A minibinder against a bacterial blue copper domain protein

The binder covered a patch of loops and neighboring strand residues on a bacterial blue (type 1) copper domain-containing protein, a surface that mixed greasy side chains with polar ones. All structures and effects on binding described here were computed rather than measured, and they may be mistaken.

Target sequence: MKSNLKSLMVLTGMFVLPAFIGCQSQNEQTAAEPTAETETAAEPEQQQTTGPKTDTVVIYQMQFQPANLTVNKGDTVVWINKDLVAHNVTEDPAGSVKSDTLNTGDSFKLVPDHSFNYICSIHPTMKAQLTVNE

Starting binder, 68 residues: DALNAFKKMSREEKLEYMRGMIEEAKRYGALPADIKAFERRLRALERGKVKDYENLFMQLVRMLEALQ

Folding the sequences together gives this model.
């Protein structure tokens, strides 16, 4: 057990410096300002008004999950295809939102500027709705 | 329900059932690229490279629902 751990540590030693090199970039900054920003922003007074968020829609089993998502203006939405078949995100009725084809593991990111209904145009019975709170 | 019935099948029954589902999807006009993706996963299950029988089954169920 311990030898396995030691071997793992050696192998991941470079990974354990994840920031490692991050070559990139790591994260000495994280060390230098160990949350310096967080300690000022850690005040609960901002209990609900943190900065923009990222919300995820998983495309799985021929469905958008969740099929109904509400976000705030400025948030990022990420669709990720977990299905074996390809999908897309296409505003319906037609509008400005149209992703490329998403193969398994592909994602599409958007900072939406309006609410819209959408489908997969490859499989049009797949329907969903995105609502943007102003 | 269909998933519980599928889970009770033997490995060989599961594989044969899903072969039939792929053929049904072809009959209802599934896209060739979708069929190819399902066939590739079925072959991986047959070869033992993956073990997620229920994942392919449910995707085939949803595909057949979407085609009908």
């Amino acid at each position: 057990m311990k030898s396995n751990l030691k071997s793992l540590m050696v192998l991941t030693g470079m990974f354990v410096l994840p920031a490692f090199i991050g070559c990139q970039s790591q994260n000495e900054q994280t060390a230098a300002e160990p949350t310096a920003e967080t300690e000022t922003a850690a005040e609960p007074e901002q209990q609900q008004t943190t900065g923009p968020k990222t919300d995820t829609v998983v495309i799985y089993q021929m469905q958008f999950q969740p099929a109904n998502l509400t976000v705030n203006k400025g948030d990022t939405v990420v669709w990720i295809n977990k299905d074996l078949v390809a999908h897309n995100v296409t505003e319906d009725p037609a509008g400005s939102v149209k992703s490329d084809t998403l193969n398994t593991g592909d994602s599409f990111k958007l900072v939406p500027d309006h609410s819209f209904n959408y489908i997969c145009s490859i499989h049009p019975t797949m329907k969903a709705q995105l609502t943007v709170n102003e | 329900d269909a998933l519980n019935a599928f889970k009770k099948m033997s490995r060989e029954e599961k594989l044969e059932y899903m072969r039939g589902m792929i053929e049904e999807a072809k009959r209802y006009g599934a896209l060739p690229a979708d069929i190819k993706a399902f066939e590739r996963r079925l072959r991986a299950l047959e070869r033992g490279k993956v073990k997620d029988y229920e994942n392919l089954f449910m995707q085939l169920v949803r595909m057949l629902e979407a085609l009908q």

At the start, the binder's third helix laid Asp34 and Phe38 against target Val85 and Arg41 against target Leu84, while Asp34 hydrogen-bonded to target His123. The fourth helix reached target Tyr60, Gln61, Met62, Asp83 and Leu84. Each candidate carried substitutions in the binder and was compared with the working design, the best one up to that point.

The substitution p.Asp34Glu was predicted to weaken binding. Glutamate kept the charge that aspartate had offered target His123 but carried it one carbon farther out, which may have spoiled the hydrogen bond. The candidate could not be placed reliably on the target, so its contacts were unknown.

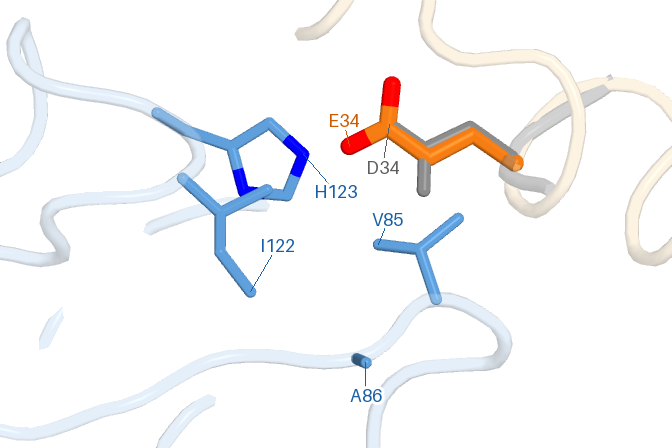
Close-up of p.Asp34Glu on the earlier pose near target Val85 and His123, with the old side chain gray, the new one orange and target residues blue. These views use one predicted model apiece and draw its polar contacts as dashes; some don't hold up in repeat predictions, and the text doesn't count them.

Together, p.Ala37Asp and p.Arg62Lys were computed to be unfavorable. Binder Ala37 had grazed target Leu84 and Val85, poor neighbors for a charge, and binder Arg62 had rested on target Gln61 and Met62. No dependable arrangement emerged, and neither substitution could be singled out.

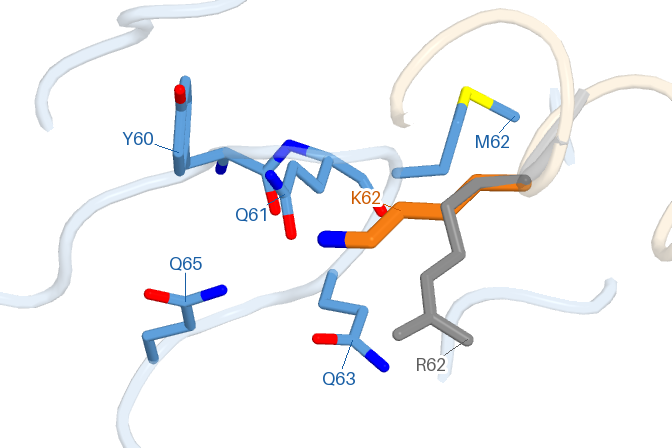
The substitution p.Arg62Lys, laid onto the earlier pose, beside target Gln61, Met62 and Gln63.

The loop substitution p.Leu31Glu was expected to reduce affinity. Leucine had only brushed target Ile122, though a carboxylate would plausibly suit that hydrocarbon neighbor less. The candidate's position on the target was too uncertain to check this.

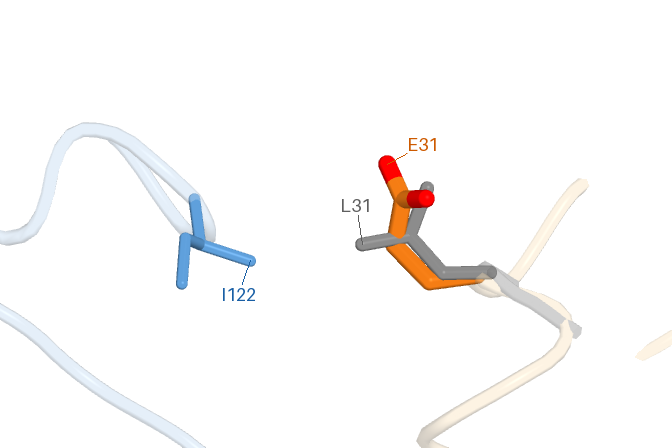
The substitution p.Leu31Glu, laid onto the earlier pose, near target Ile122.

A candidate pairing p.Phe38Leu with p.Leu56Met was predicted to destabilize the complex. Binder Phe38 had leaned on target Val85, and binder Leu56 had lightly touched target Leu84. Both replacements were still hydrophobic, and without a trustworthy placement the loss went unexplained.

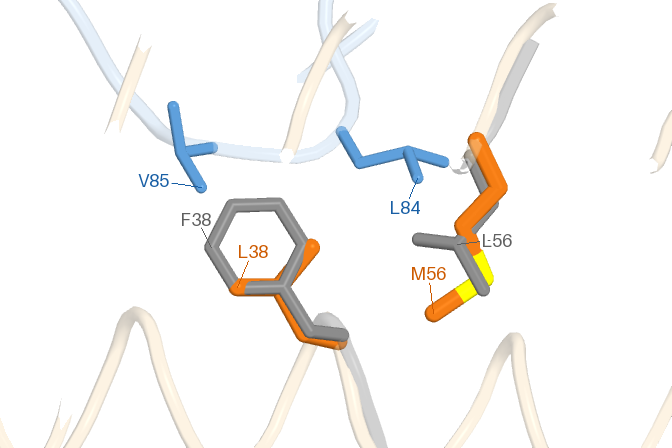
The substitutions p.Phe38Leu and p.Leu56Met, laid onto the earlier pose, with target Leu84 and Val85.

In the fourth helix, p.Gln59Ile was expected to enhance affinity greatly. Glutamine had lain against target Asp83 and Leu84 and hydrogen-bonded to the Leu84 backbone. Isoleucine gave up that bond, kept the packing and also reached target Gln61. As the binder resettled, its Asn55 gained packing against target Tyr60 and a hydrogen bond to Gln61, and its Arg62 bonded to the Gln61 backbone. A branched hydrophobic side chain apparently seated the helix better for its polar neighbors. This candidate became the working design.

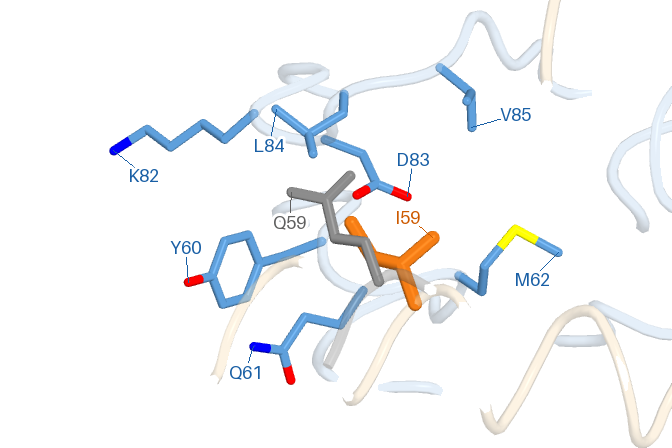
The substitution p.Gln59Ile among target Gln61, Asp83 and Leu84.

At the same position, p.Ile59His was predicted to be very harmful. A flat, polar ring probably could not fill the space isoleucine had occupied among target Gln61, Asp83 and Leu84, although no credible docking was available to show it.

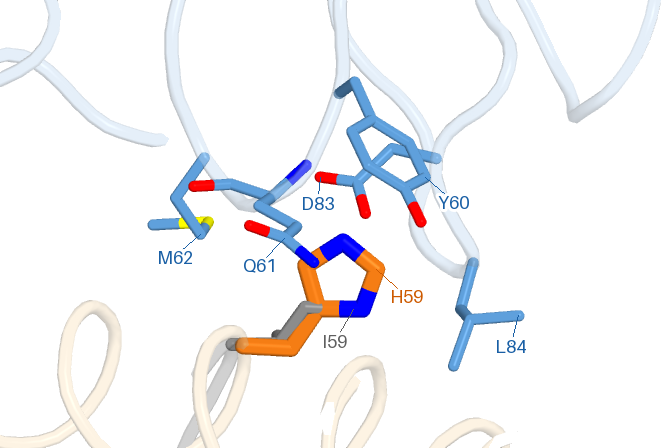
The substitution p.Ile59His, laid onto the earlier pose, with target Gln61, Asp83 and Leu84.

With p.Asn55Arg, binding was predicted to weaken. Asparagine had hydrogen-bonded to target Tyr60 and Gln61, whereas the longer arginine reached the backbone of target Lys82 and lay against Leu84. The binder moved: its Ile59 traded target Gln61 for Met62 and Val85, and its Arg62 lost hydrogen bonds to Gln61 and Gln63. The new contacts seemingly did not repay the disrupted polar network.

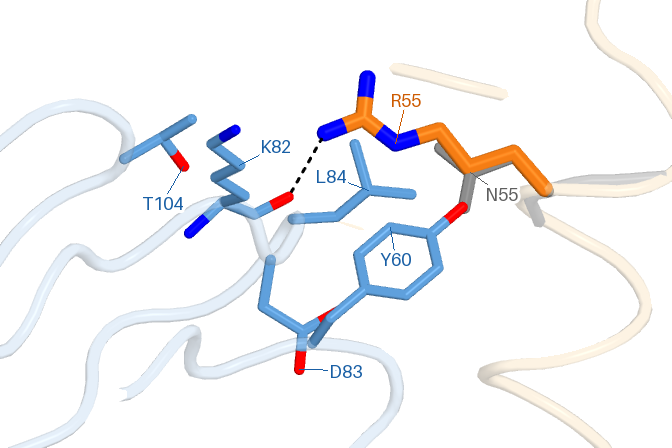
The substitution p.Asn55Arg in the new pose, with target Tyr60, Lys82 and Leu84.

The substitution p.Arg62Tyr was computed to be strongly unfavorable. Tyrosine covered target Gln61, Met62 and Gln63 as arginine had, but made none of its hydrogen bonds to those glutamines. Binder Asn55 also lost its bond to target Gln61. Bulk alone appeared insufficient where arginine's guanidinium group had supplied several donors.

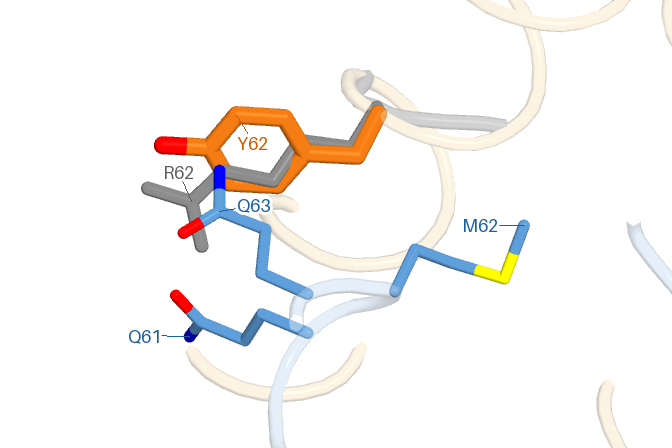
The substitution p.Arg62Tyr in the new pose, against target Gln61, Met62 and Gln63.

Shortening an acid in the fourth helix, p.Glu54Asp was predicted to be harmless but brought no gain. Either side chain only skimmed target Gln61, so length seemed to matter little. The working design kept glutamate.

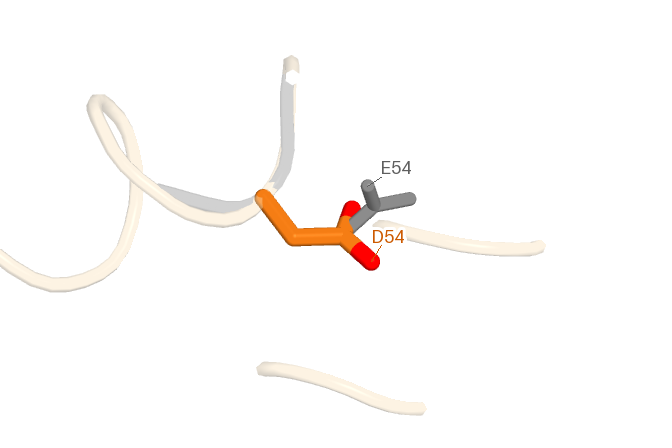
The substitution p.Glu54Asp in the new pose, with no target residue near enough to be drawn.

In the second helix, p.Gly20Glu was predicted to stabilize the complex. The binder shifted, but neither residue made lasting contact with the target, so the contacts did not explain the gain. Glutamate suits a helix better than flexible glycine and may have steadied the binder itself. The substitution joined the working design.

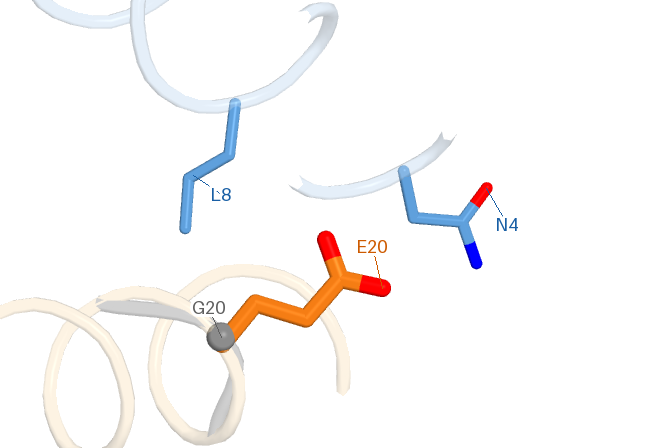
The substitution p.Gly20Glu in the new pose, with target Asn4 and Leu8.

Affinity was expected to stay about the same with p.Arg41Gln, which was not adopted. Glutamine rested on target Leu84 just as arginine had, suggesting that the contact relied on the carbon stem of the side chain more than on charge.

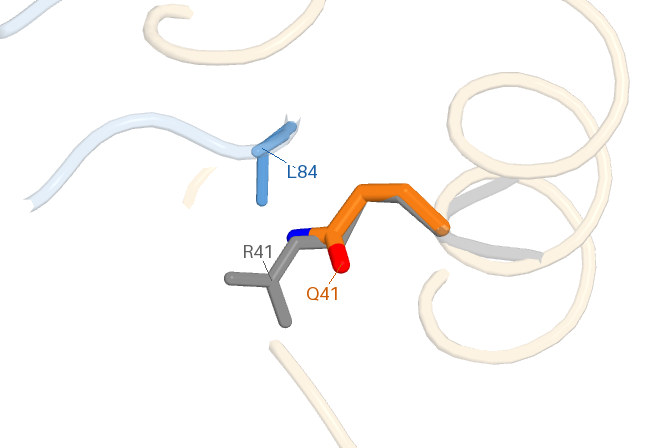
The substitution p.Arg41Gln in the new pose, beside target Leu84.

The pair p.Glu24Asp and p.Glu65Asp was computed to be neutral and was left aside. Binder position 24 exchanged a faint touch on target Met9 for equally faint ones on Asn4 and Leu8, and position 65 let go of target Val16. These contacts with the target's N-terminal stretch seemed to count for little.

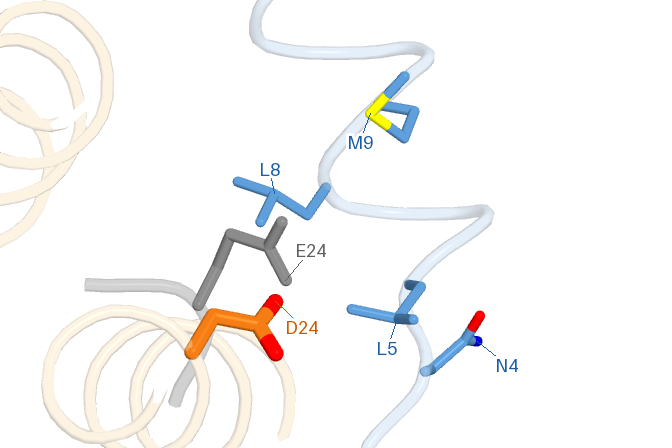
The substitution p.Glu24Asp near target Asn4, Leu8 and Met9.

Adding a hydroxyl through p.Phe57Tyr was predicted to leave binding essentially unchanged. Neither ring engaged the target consistently, and binder Ala2 slipped off target Phe15 at no evident cost. Phenylalanine stayed.

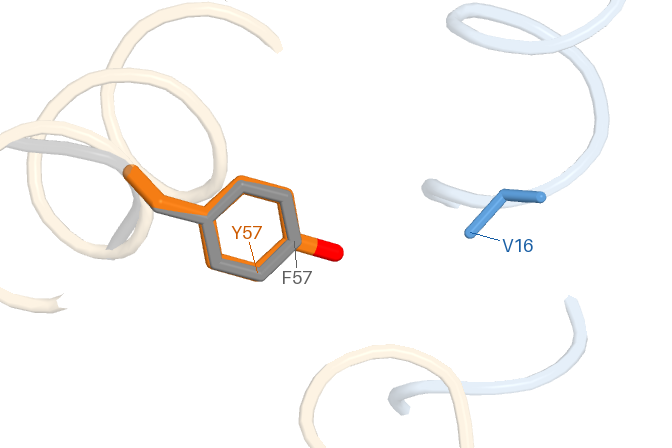
The substitution p.Phe57Tyr in the new pose, with target Val16.

For p.Glu54Gln, the computed effect was negligible, and the working design was unchanged. The amide grazed target Gln61 as the acid had, and binder Ala2 again left target Phe15. Charge at position 54 appeared no more important than length.

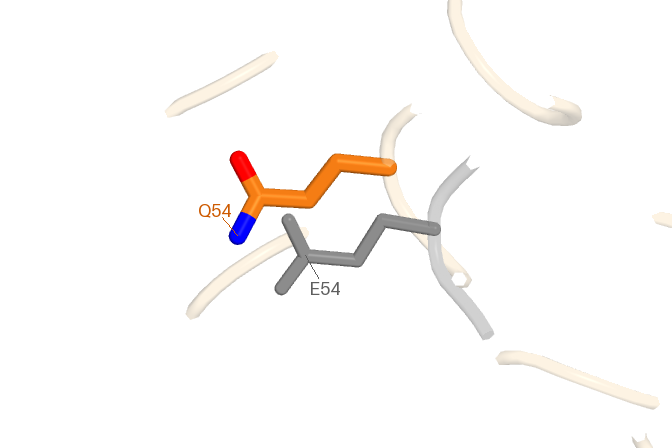
The substitution p.Glu54Gln, with no target residue close enough to be shown.

Combining p.Glu20Trp and p.Arg27Lys was expected to reduce affinity. Tryptophan found a new contact with target Met9, while position 27 stayed clear of the target with either residue. The contacts did not account for the loss, and the two substitutions were not tested separately.

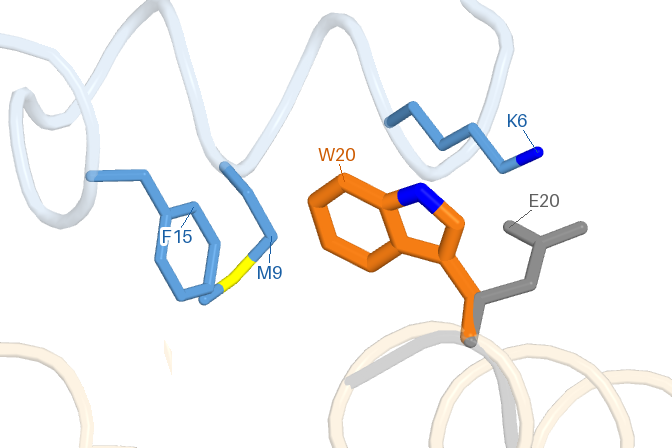
The substitution p.Glu20Trp in the new pose, with target Lys6, Met9 and Phe15.

Near the end of the fourth helix, p.Ala66Thr was predicted to be harmful. Threonine met target Thr125 as alanine had. Elsewhere, binder Tyr17 gained packing on target Leu5 and a hydrogen bond to the Met9 backbone, and binder Ala2 lost target Phe15. A side chain branched next to the backbone may have crowded Thr125 or suited the helix less well.

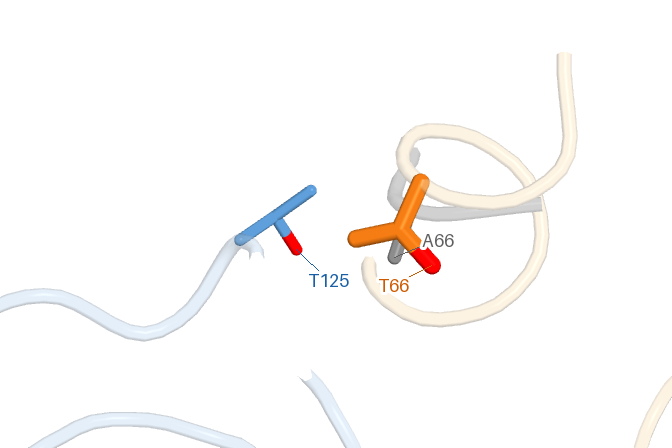
The substitution p.Ala66Thr against target Thr125.

Made together, p.Tyr17Lys and p.Phe38Leu were predicted to strengthen binding. Lysine abandoned the tyrosine's packing on target Leu8 and Leu11, binder Ala2 left target Phe15, and leucine preserved the hydrophobic contact with target Val85. No added contact explained the gain, and neither substitution could take the credit, especially as p.Phe38Leu had earlier been part of an unfavorable pair. Both entered the working design.

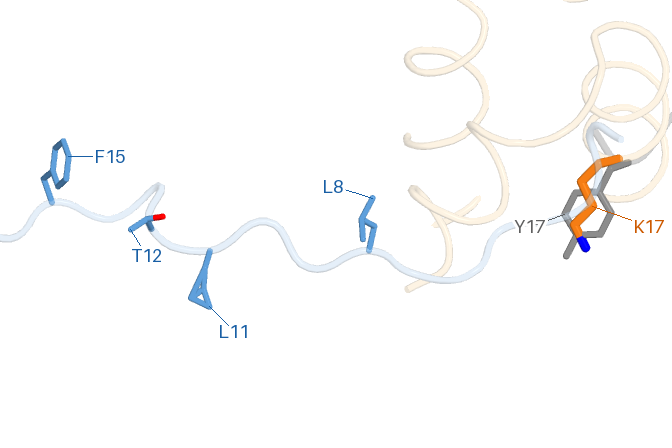
The substitution p.Tyr17Lys with target Leu8, Leu11 and Phe15.

The reversion p.Ile59Gln was predicted to destabilize the complex severely. Glutamine hydrogen-bonded to target Asp83 and still touched Leu84, but lacked isoleucine's packing on Gln61. Binder Asn55 and Arg62 each lost hydrogen bonding to target Gln61 as well, supporting the idea that isoleucine held its neighbors in place.

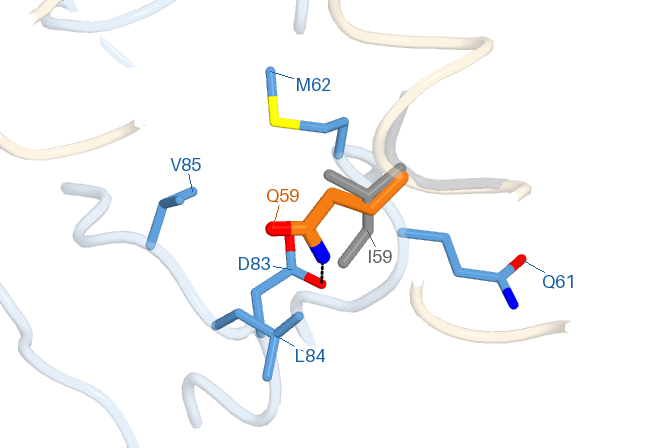
The substitution p.Ile59Gln among target Gln61, Asp83 and Leu84.

A candidate with p.Leu31Glu and p.Ala66Val was computed to be highly unfavorable. Position 31 still brushed target Ile122 and position 66 still met target Thr125, but binder Arg62 lost packing and hydrogen bonding with target Gln61. Either substitution could have contributed: p.Leu31Glu had been unfavorable alone, and valine branches like the threonine tried at position 66.

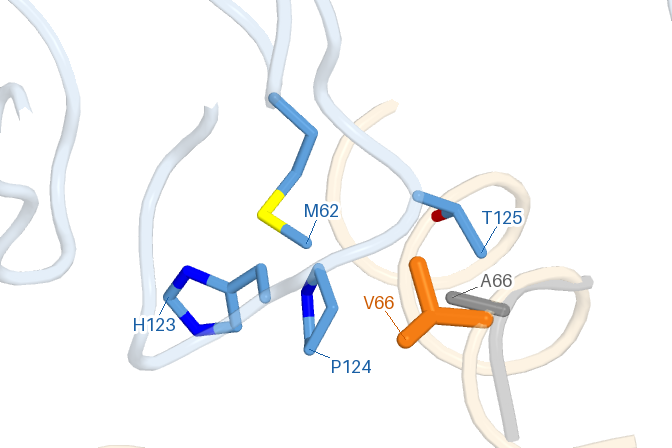
The substitution p.Ala66Val in the new pose, with target Met62, His123 and Thr125.

The best design overall carried p.Tyr17Lys, p.Gly20Glu, p.Phe38Leu and p.Gln59Ile. It was predicted to bind far more strongly than the starting binder, and its interface was modelled with confidence.

Final binder: DALNAFKKMSREEKLEKMREMIEEAKRYGALPADIKALERRLRALERGKVKDYENLFMILVRMLEALQ

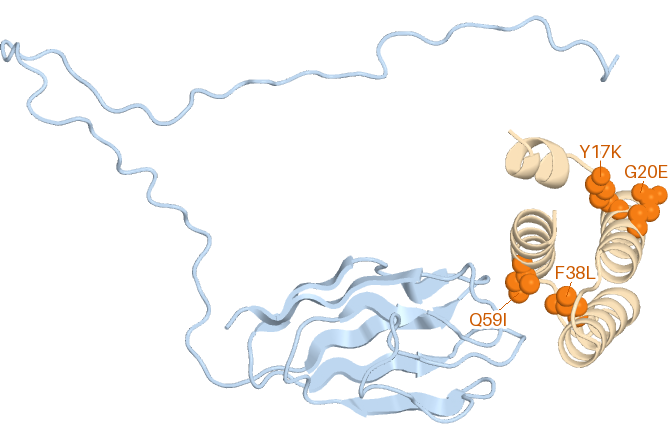
The whole final complex, with the target pale blue, the binder pale orange and the side chains that differ from the start as orange spheres.

The predictions favored a branched hydrophobic residue, isoleucine, at binder position 59 against target Gln61, Asp83 and Leu84, flanked by well-placed hydrogen bonds. A short amide at binder position 55 served target Tyr60 and Gln61, and arginine at 62 served Gln61 and Gln63. Binder Met58 and Met63 added packing on target Gln61 and Met62, respectively, but were never varied. On the third helix, the predictions favored aspartate at 34 for target His123 and retained a hydrophobic residue at 38 for Val85. Small alanine at binder position 66 suited target Thr125, and glutamate was preferred to glycine at 20, away from the main interface.

Binder positions 41, 54 and 57 tolerated the modest changes tried, and extra contacts with the target's N-terminal stretch brought no predicted reward. The predictions argued against glutamine or histidine at 59, arginine at 55, tyrosine at 62, a longer acid at 34, an acid at 31 and branching at 66. Above all, they favored keeping the packing and hydrogen bonds around target Gln61 intact.